Look first at a cysteine, set in a strand between a tyrosine and a valine. It lies in the middle of our site on an IS200/IS605 family transposase from Candidatus Roizmanbacteria, and facing it is an 88-residue minibinder.

The target sequence: MNNKYKRLSHSVWLCTYHIVFCPKYRYGILEGKSEVFVRNQLYKLCGQKDQMAIEEINIQPDHVHLILSIPPKYSVSETMGYLKGKVAVRLFENQKELTRRYWGRHLWARGYCVSTVGLDEDKIKKYVKWQQQKEQQG

The starting binder: GNRERAEAILKVLRDNGVDVSVGDEDEMEDNDLLEVVLQNLKIIMAEKKDPKLKADMRELLKKEGITAATIDDDFNVTISLAKIRAMN

Backbone model:
Amino acid sequence: MNNKYKRLSHSVWLCTYHIVFCPKYRYGILEGKSEVFVRNQLYKLCGQKDQMAIEEINIQPDHVHLILSIPPKYSVSETMGYLKGKVAVRLFENQKELTRRYWGRHLWARGYCVSTVGLDEDKIKKYVKWQQQKEQQG
Amino acid sequence: GNRERAEAILKVLRDNGVDVSVGDEDEMEDNDLLEVVLQNLKIIMAEKKDPKLKADMRELLKKEGITAATIDDDFNVTISLAKIRAMN
Repeated sequence: MNNKYKRLSHSVWLCTYHIVFCPKYRYGILEGKSEVFVRNQLYKLCGQKDQMAIEEINIQPDHVHLILSIPPKYSVSETMGYLKGKVAVRLFENQKELTRRYWGRHLWARGYCVSTVGLDEDKIKKYVKWQQQKEQQG
Repeated sequence: GNRERAEAILKVLRDNGVDVSVGDEDEMEDNDLLEVVLQNLKIIMAEKKDPKLKADMRELLKKEGITAATIDDDFNVTISLAKIRAMN
């Protein structure tokens, strides 16, 4: 009885992360039509991964702030590589003029800052309850 | 420089119980590192609204000469990118 909740809690919980990353240059990629494209691609890319979800996004000319739920099977590092890499490729394919302007230089500045702030207790409780039901049925 | 300033901010955040880190930190330029840390501080300050964190961070910003960021009484952080570059 007592170890059951510990195993479920230890094995299966989602983290919500506050992530900030920045464009390398101020060529307007986070403004106008480019901002809309970047926003839409971030949602699409997250939707292609099971249980990965943007809880909130704020795009400013000088940075992107994501509140992102990442399931335990993905690291923050691999998630950020996936998102930043794919968005850059897709943006350059969508806007050939931008490719020429960058001359092979990076779209994004290296790195990102991440924190875990305000774990959603209700989401954690629902996830643990779902896992208990799954184990009892399976 | 700005790398040491960023690390000091991270330390104050961690000392106040915030689980914070920087991915690819060693590969980042100093100004980029300080920028992402300050932008994340802005989010954390507005979310937690922790008076002790505010006080500790205001003291650190003054001590380290980080004029690129100010924290008002309502936990709002204002960041100047031009001042980040000027401080380095």

Every structure and every effect on binding here is a model's prediction, presumably a reasonable guess, and none has been measured.

That cysteine is the target's C113. The binder lays its first strand alongside, pairing backbones from target Y112 to T116. Its second helix covers the neighboring sheet, and its acidic residues reach target K24, R26 and R110. Each trial edits the running best, initially this starting binder.

We begin with D24T, in a binder loop where the aspartate only grazes target G111 and Y112. The predicted effect is strongly unfavorable for binding. The threonine also makes only glancing contact, but binder E27 loses its salt bridge to target R110. Perhaps the aspartate shapes the loop that presents E27.

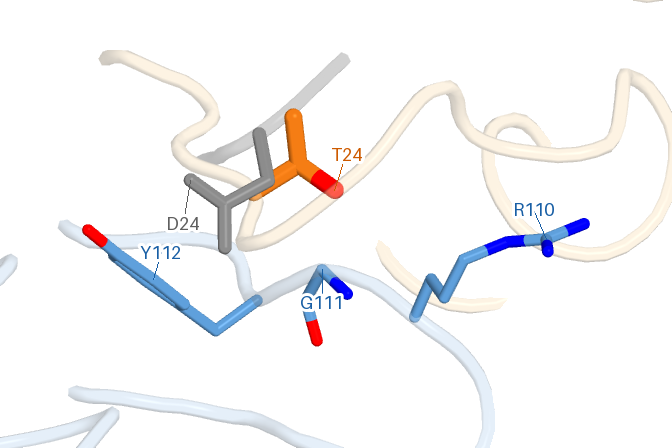
D24T beside target R110, G111 and Y112, with the old side chain gray, the new one orange and target residues blue. The close-ups each come from a single predicted structure, whose polar contacts are dashed; some don't hold up in repeat predictions, and the text doesn't count them.

Next come E29R and I43H. The loop glutamate pairs with target K24, and the isoleucine, on the second helix, rests against target H18 and H65. The likely effect is that binding gets neither stronger nor weaker. The arginine finds no lasting partner, and binder D32 also loses its bridge to K24. Meanwhile the histidine hydrogen-bonds to target H63 and H65, and binder N40 to target C113 and S115. Gains and losses may cancel.

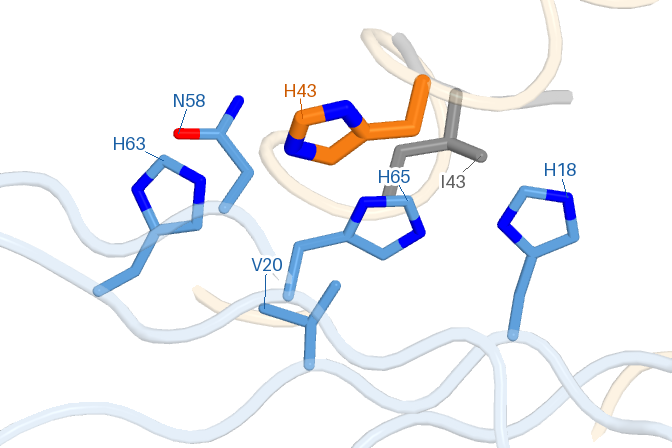
I43H among target H18, V20, H63 and H65.

Now take D19L with D32Y. Binder D19 hydrogen-bonds to target T116, while D32, on the second helix, pairs with target K24. With these edits, binding would probably be badly compromised. The leucine keeps only the backbone bond and leans on T116. The tyrosine trades the salt bridge for a bond to K24's backbone and contact with target A109. Losing either carboxylate could be the cost.

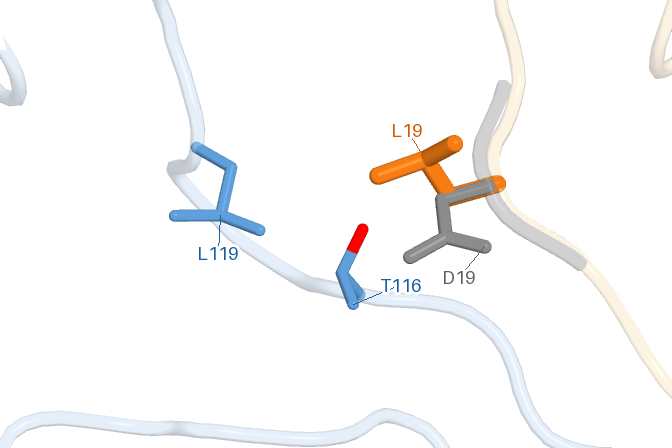
D19L with target T116 and L119.

V22I enlarges a valine on the binder's strand that sits against target C113. Carrying it, the modelled complex appears as stable as the running best. The isoleucine keeps that contact, suggesting room for one more carbon on a similarly branched side chain.

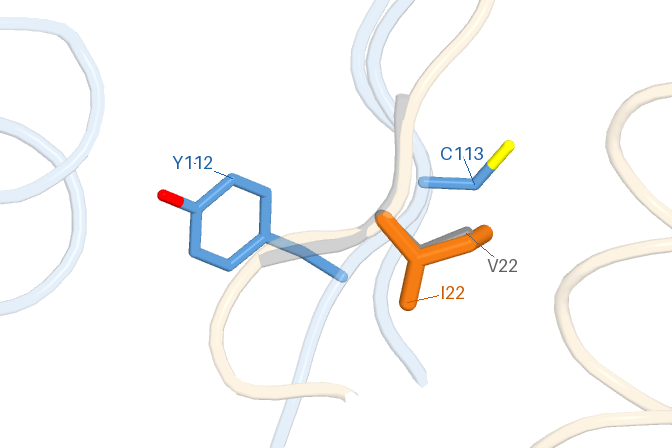
V22I with target Y112 and C113.

The next trial joins V20P and I43V. The binder's strand valine touches target S115, and its I43 touches target H18 and H65. This variant's affinity is estimated to be far lower than that of the running best. It cannot be placed reliably on the target. Proline lacks an amide hydrogen and suits strands poorly, so I suspect it, though the shorter side chain at 43 may contribute.

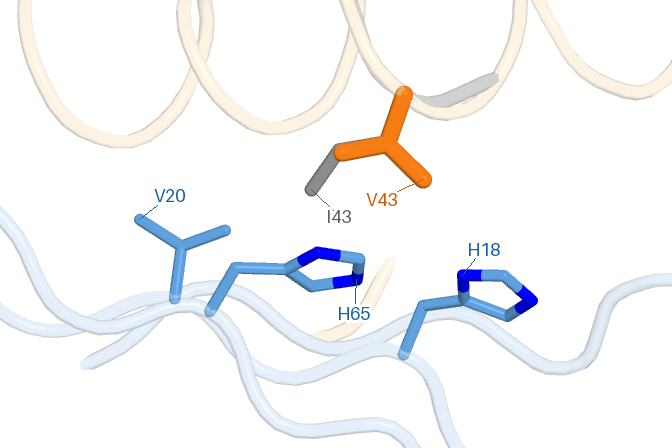
I43V, laid onto the earlier pose, near target H18, V20 and H65.

Consider M28F with I43L. The loop methionine lies against target R110 and G111, and the isoleucine again starts at target H18 and H65. This pair is predicted to be very unfavorable for binding. Both replacements keep the same partners, so the contacts don't explain the drop.

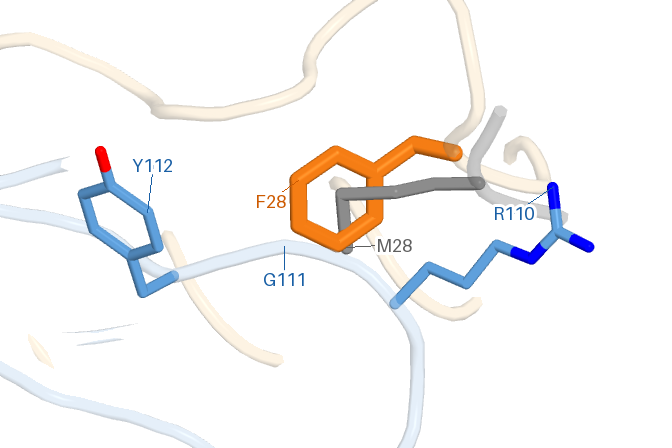
M28F beside target R110, G111 and Y112.

Then we have V22W and D32E, changing the binder valine on target C113 and the aspartate paired with target K24. The expected effect is that binding gets much weaker. No dependable binding position emerges. Glutamate preserves the charge, which makes the bulky tryptophan the likelier cause, but the edits are not separated.

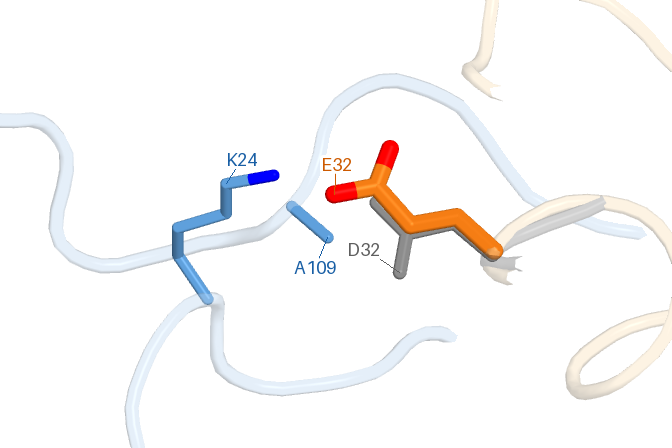
D32E, laid onto the earlier pose, near target K24 and A109.

E35Q and I44R both fall on the second helix. The glutamate touches target C22 and pairs with target R26, though near the like charge of target D62. The isoleucine just brushes target S115. If both edits were made, predicted binding would be essentially untouched. The glutamine bonds to the backbone of target P23, and the arginine to target H18 and S115. The binder shifts, however, and its D19 lets go of target T116, apparently exchanging one set of contacts for a comparable one.

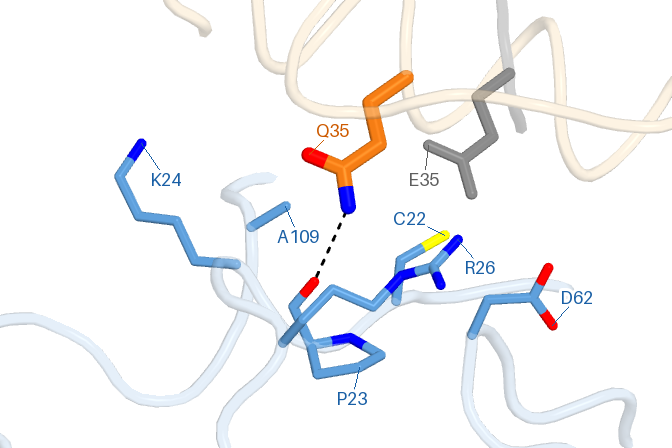
E35Q among target C22, P23, K24, R26 and D62.

S21A trims a binder strand residue whose backbone pairs with target V114. The computed complex appears about as stable as the running best. Alanine keeps the pairing, although binder D19 loses a hydrogen bond to target T116. The serine's hydroxyl seems dispensable.

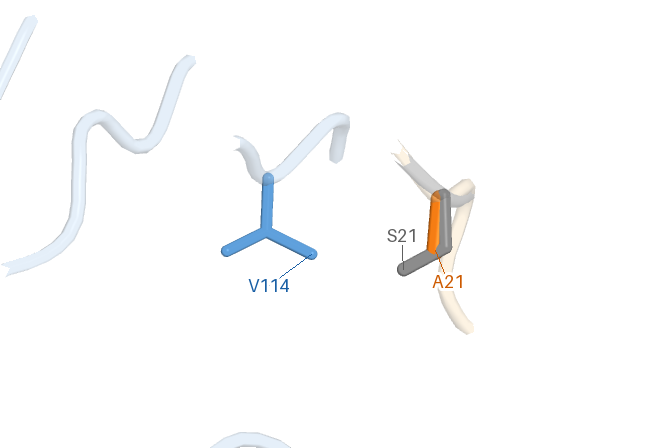
S21A opposite target V114.

With V22M, we return to the binder valine against target C113. Affinity is estimated to fall far below that of the running best. Methionine reaches target Y112 as well as C113, so touching more is no guarantee. It probably lacks the compact, strand-favoring shape that valine and isoleucine share.

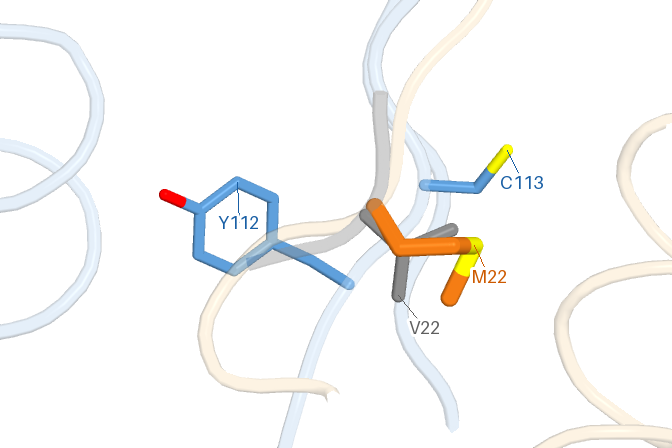
V22M with target Y112 and C113.

Now S21T accompanies M28F. The serine pairs with target V114 through its backbone, and the methionine meets target R110 and G111. The computed effect on binding is strongly unfavorable. Those contacts all persist, offering no explanation. Both variants containing M28F fare badly, which casts suspicion on the rigid ring, but it is never tested alone.

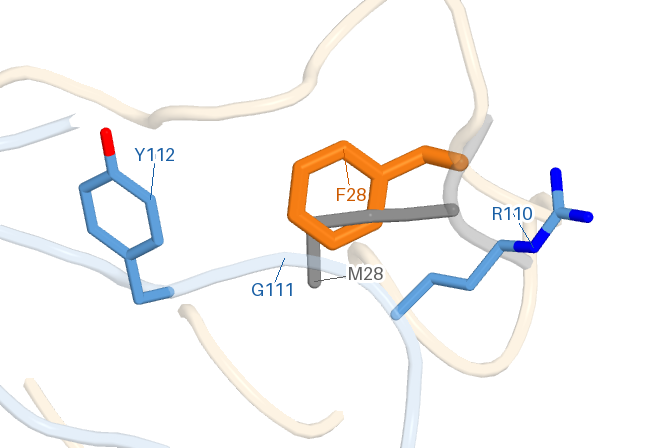
M28F against target R110, G111 and Y112.

Next are N40T and K62E. The asparagine, on the second helix, touches target V20 and C113, while the lysine, on the third, has no regular target contact. The likely effect is that binding gets stronger, and this becomes the running best, with both edits carried forward. The threonine keeps contact with C113, and the glutamate stays clear of the target. A compact side chain may fit the sheet better, or the charge reversal may help indirectly. We cannot divide the credit.

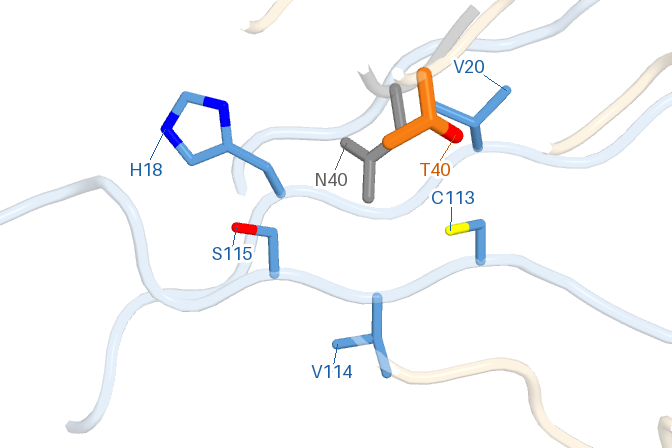
N40T among target H18, V20, C113 and S115.

On this design we try V22Y, where the binder's valine now only skims target Y112 and C113. With this edit, binding would probably be severely compromised. The tyrosine makes little contact itself. Binder V37 and I43 gain contacts, but E27 loses its hold on target R110. The large ring plausibly displaces its surroundings.

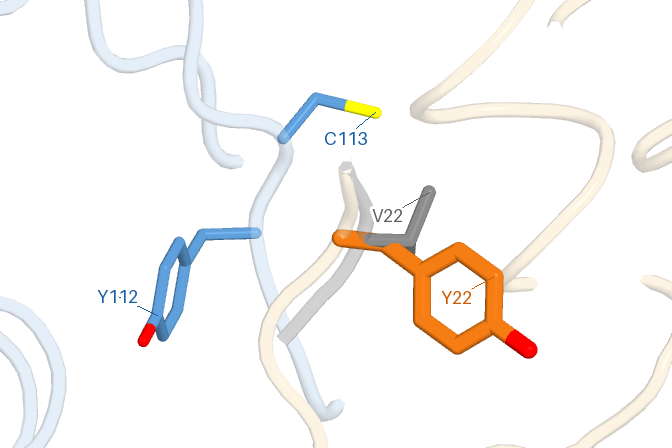
V22Y beside target Y112 and C113.

V22E puts a charge in place of that same valine, at the edge of target Y112 and C113. The modelled complex appears far less stable than the running best, and the binder has no convincing placement. Glutamate lacks valine's branching near the backbone and would bring a carboxylate into largely nonpolar surroundings.

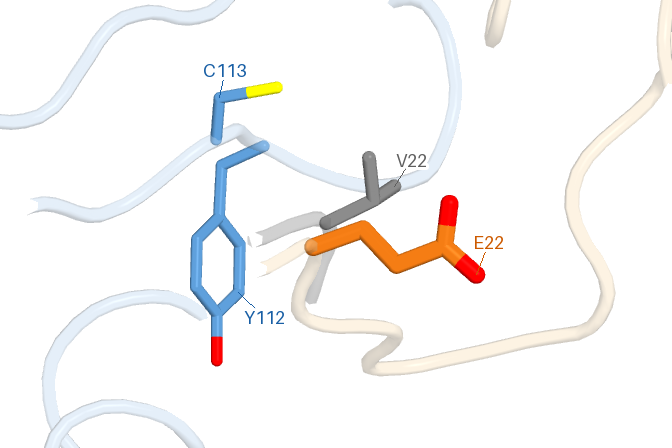
V22E near target Y112 and C113.

K48L changes a lysine on the second helix that scarcely reaches target V117. The variant's affinity is estimated to be higher than that of the running best, so we keep it. The leucine settles against V117, and binder V18 joins it there. They probably shield that valine in a small hydrophobic cluster, a job that suits a charged lysine less well.

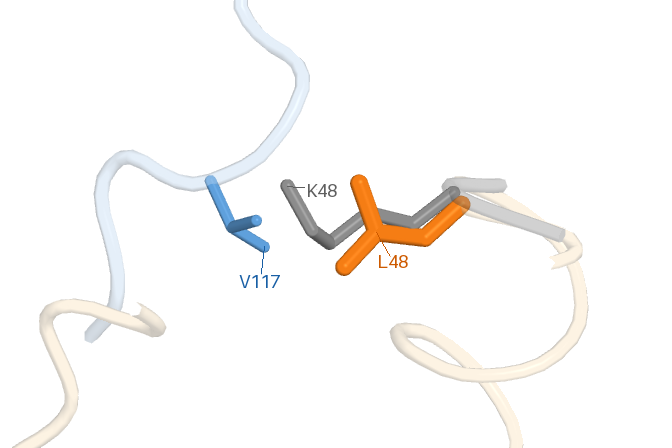
K48L with target V117.

Take G23L with Q39R. The binder's strand glycine pairs with the backbone of target Y112, and its helical glutamine hydrogen-bonds to target D62 and H63. The prediction is strongly unfavorable for binding. No reliable arrangement of the complex results. Leucine may crowd a spot that needs glycine, or arginine may be too long for the glutamine's niche.

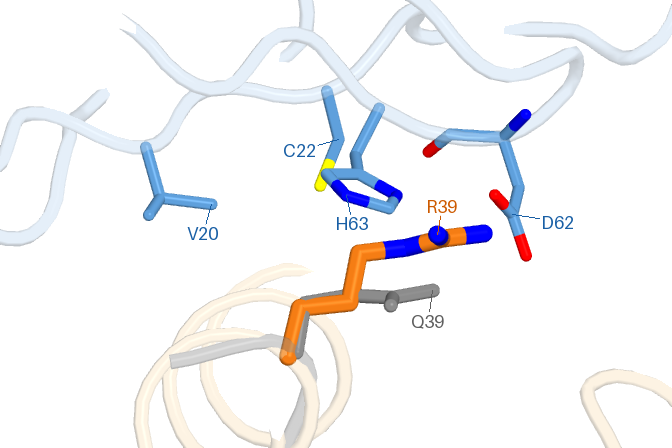
Q39R, laid onto the earlier pose, near target V20, C22, D62 and H63.

Then come S21Y and V36Q. The serine pairs with target V114, and the valine, on the second helix, nestles among target V20, C22 and Y112. Binding is expected to get much weaker. The tyrosine keeps the pairing and leans on V114, while the glutamine bonds to the backbones of target R110 and Y112. But binder D19 leaves target T116, and binder V20 leaves target S115. A polar group in a nonpolar hollow, or the added ring, may pry that end of the strand loose.

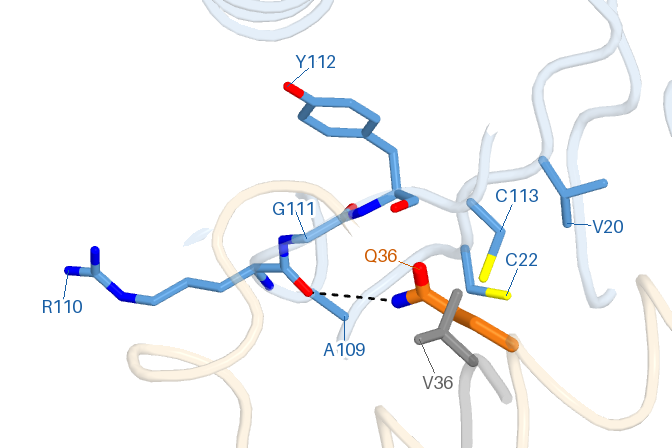
V36Q among target V20, C22, R110, Y112 and C113.

I44L alters a second-helix isoleucine that now rests on target V117. If it were made, predicted binding would be much the same. Leucine keeps V117 and also reaches target H18, suggesting that either hydrophobic shape serves.

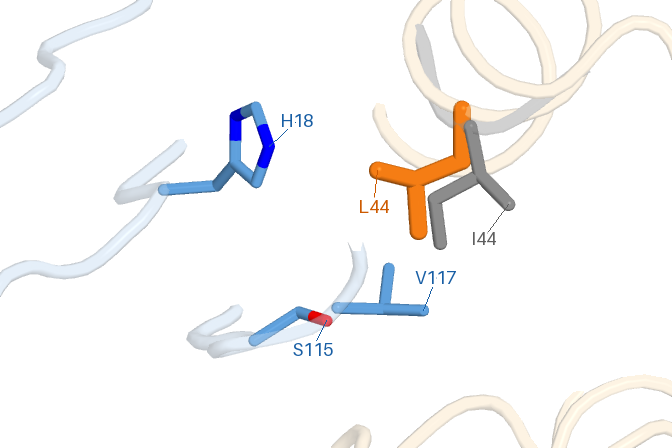
I44L with target H18, S115 and V117.

The overall best design therefore carries N40T, K62E and K48L, and its predicted binding is far better than the starting binder's.

Its sequence: GNRERAEAILKVLRDNGVDVSVGDEDEMEDNDLLEVVLQTLKIIMAELKDPKLKADMRELLEKEGITAATIDDDFNVTISLAKIRAMN

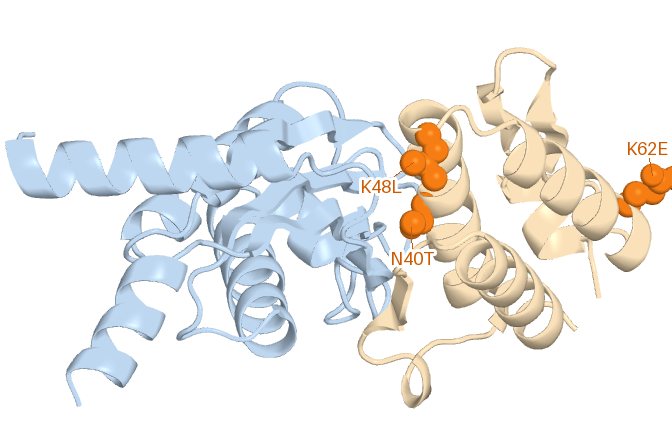
The final complex, with the target pale blue, the binder pale orange and the side chains changed from the start as orange spheres.

So what does this target want? The predictions favor a binder strand whose backbone, at positions 19, 21 and 23, pairs with target T116, V114 and Y112. Along it, they favor valine or isoleucine at 22 and a small residue at 21.

On the binder's second helix, the favored design puts valine at 36 and threonine at 40 against the target's sheet, glutamine at 39 by target D62 and H63, and isoleucine at 43 on target H65. Hydrophobic side chains at 18, 44 and 48 surround target V117, with leucine at 48 the one gain traced to a single edit. In the loop, the predictions favor keeping D24, and probably M28, while binder E27 meets target R110 and binder E29 and D32 meet target K24.

They argue against long, aromatic or charged residues at binder position 22. Less certainly, since these came in paired edits, they also discourage proline in the strand, a bulky residue at 23, a ring at 28 and a polar side chain at 36.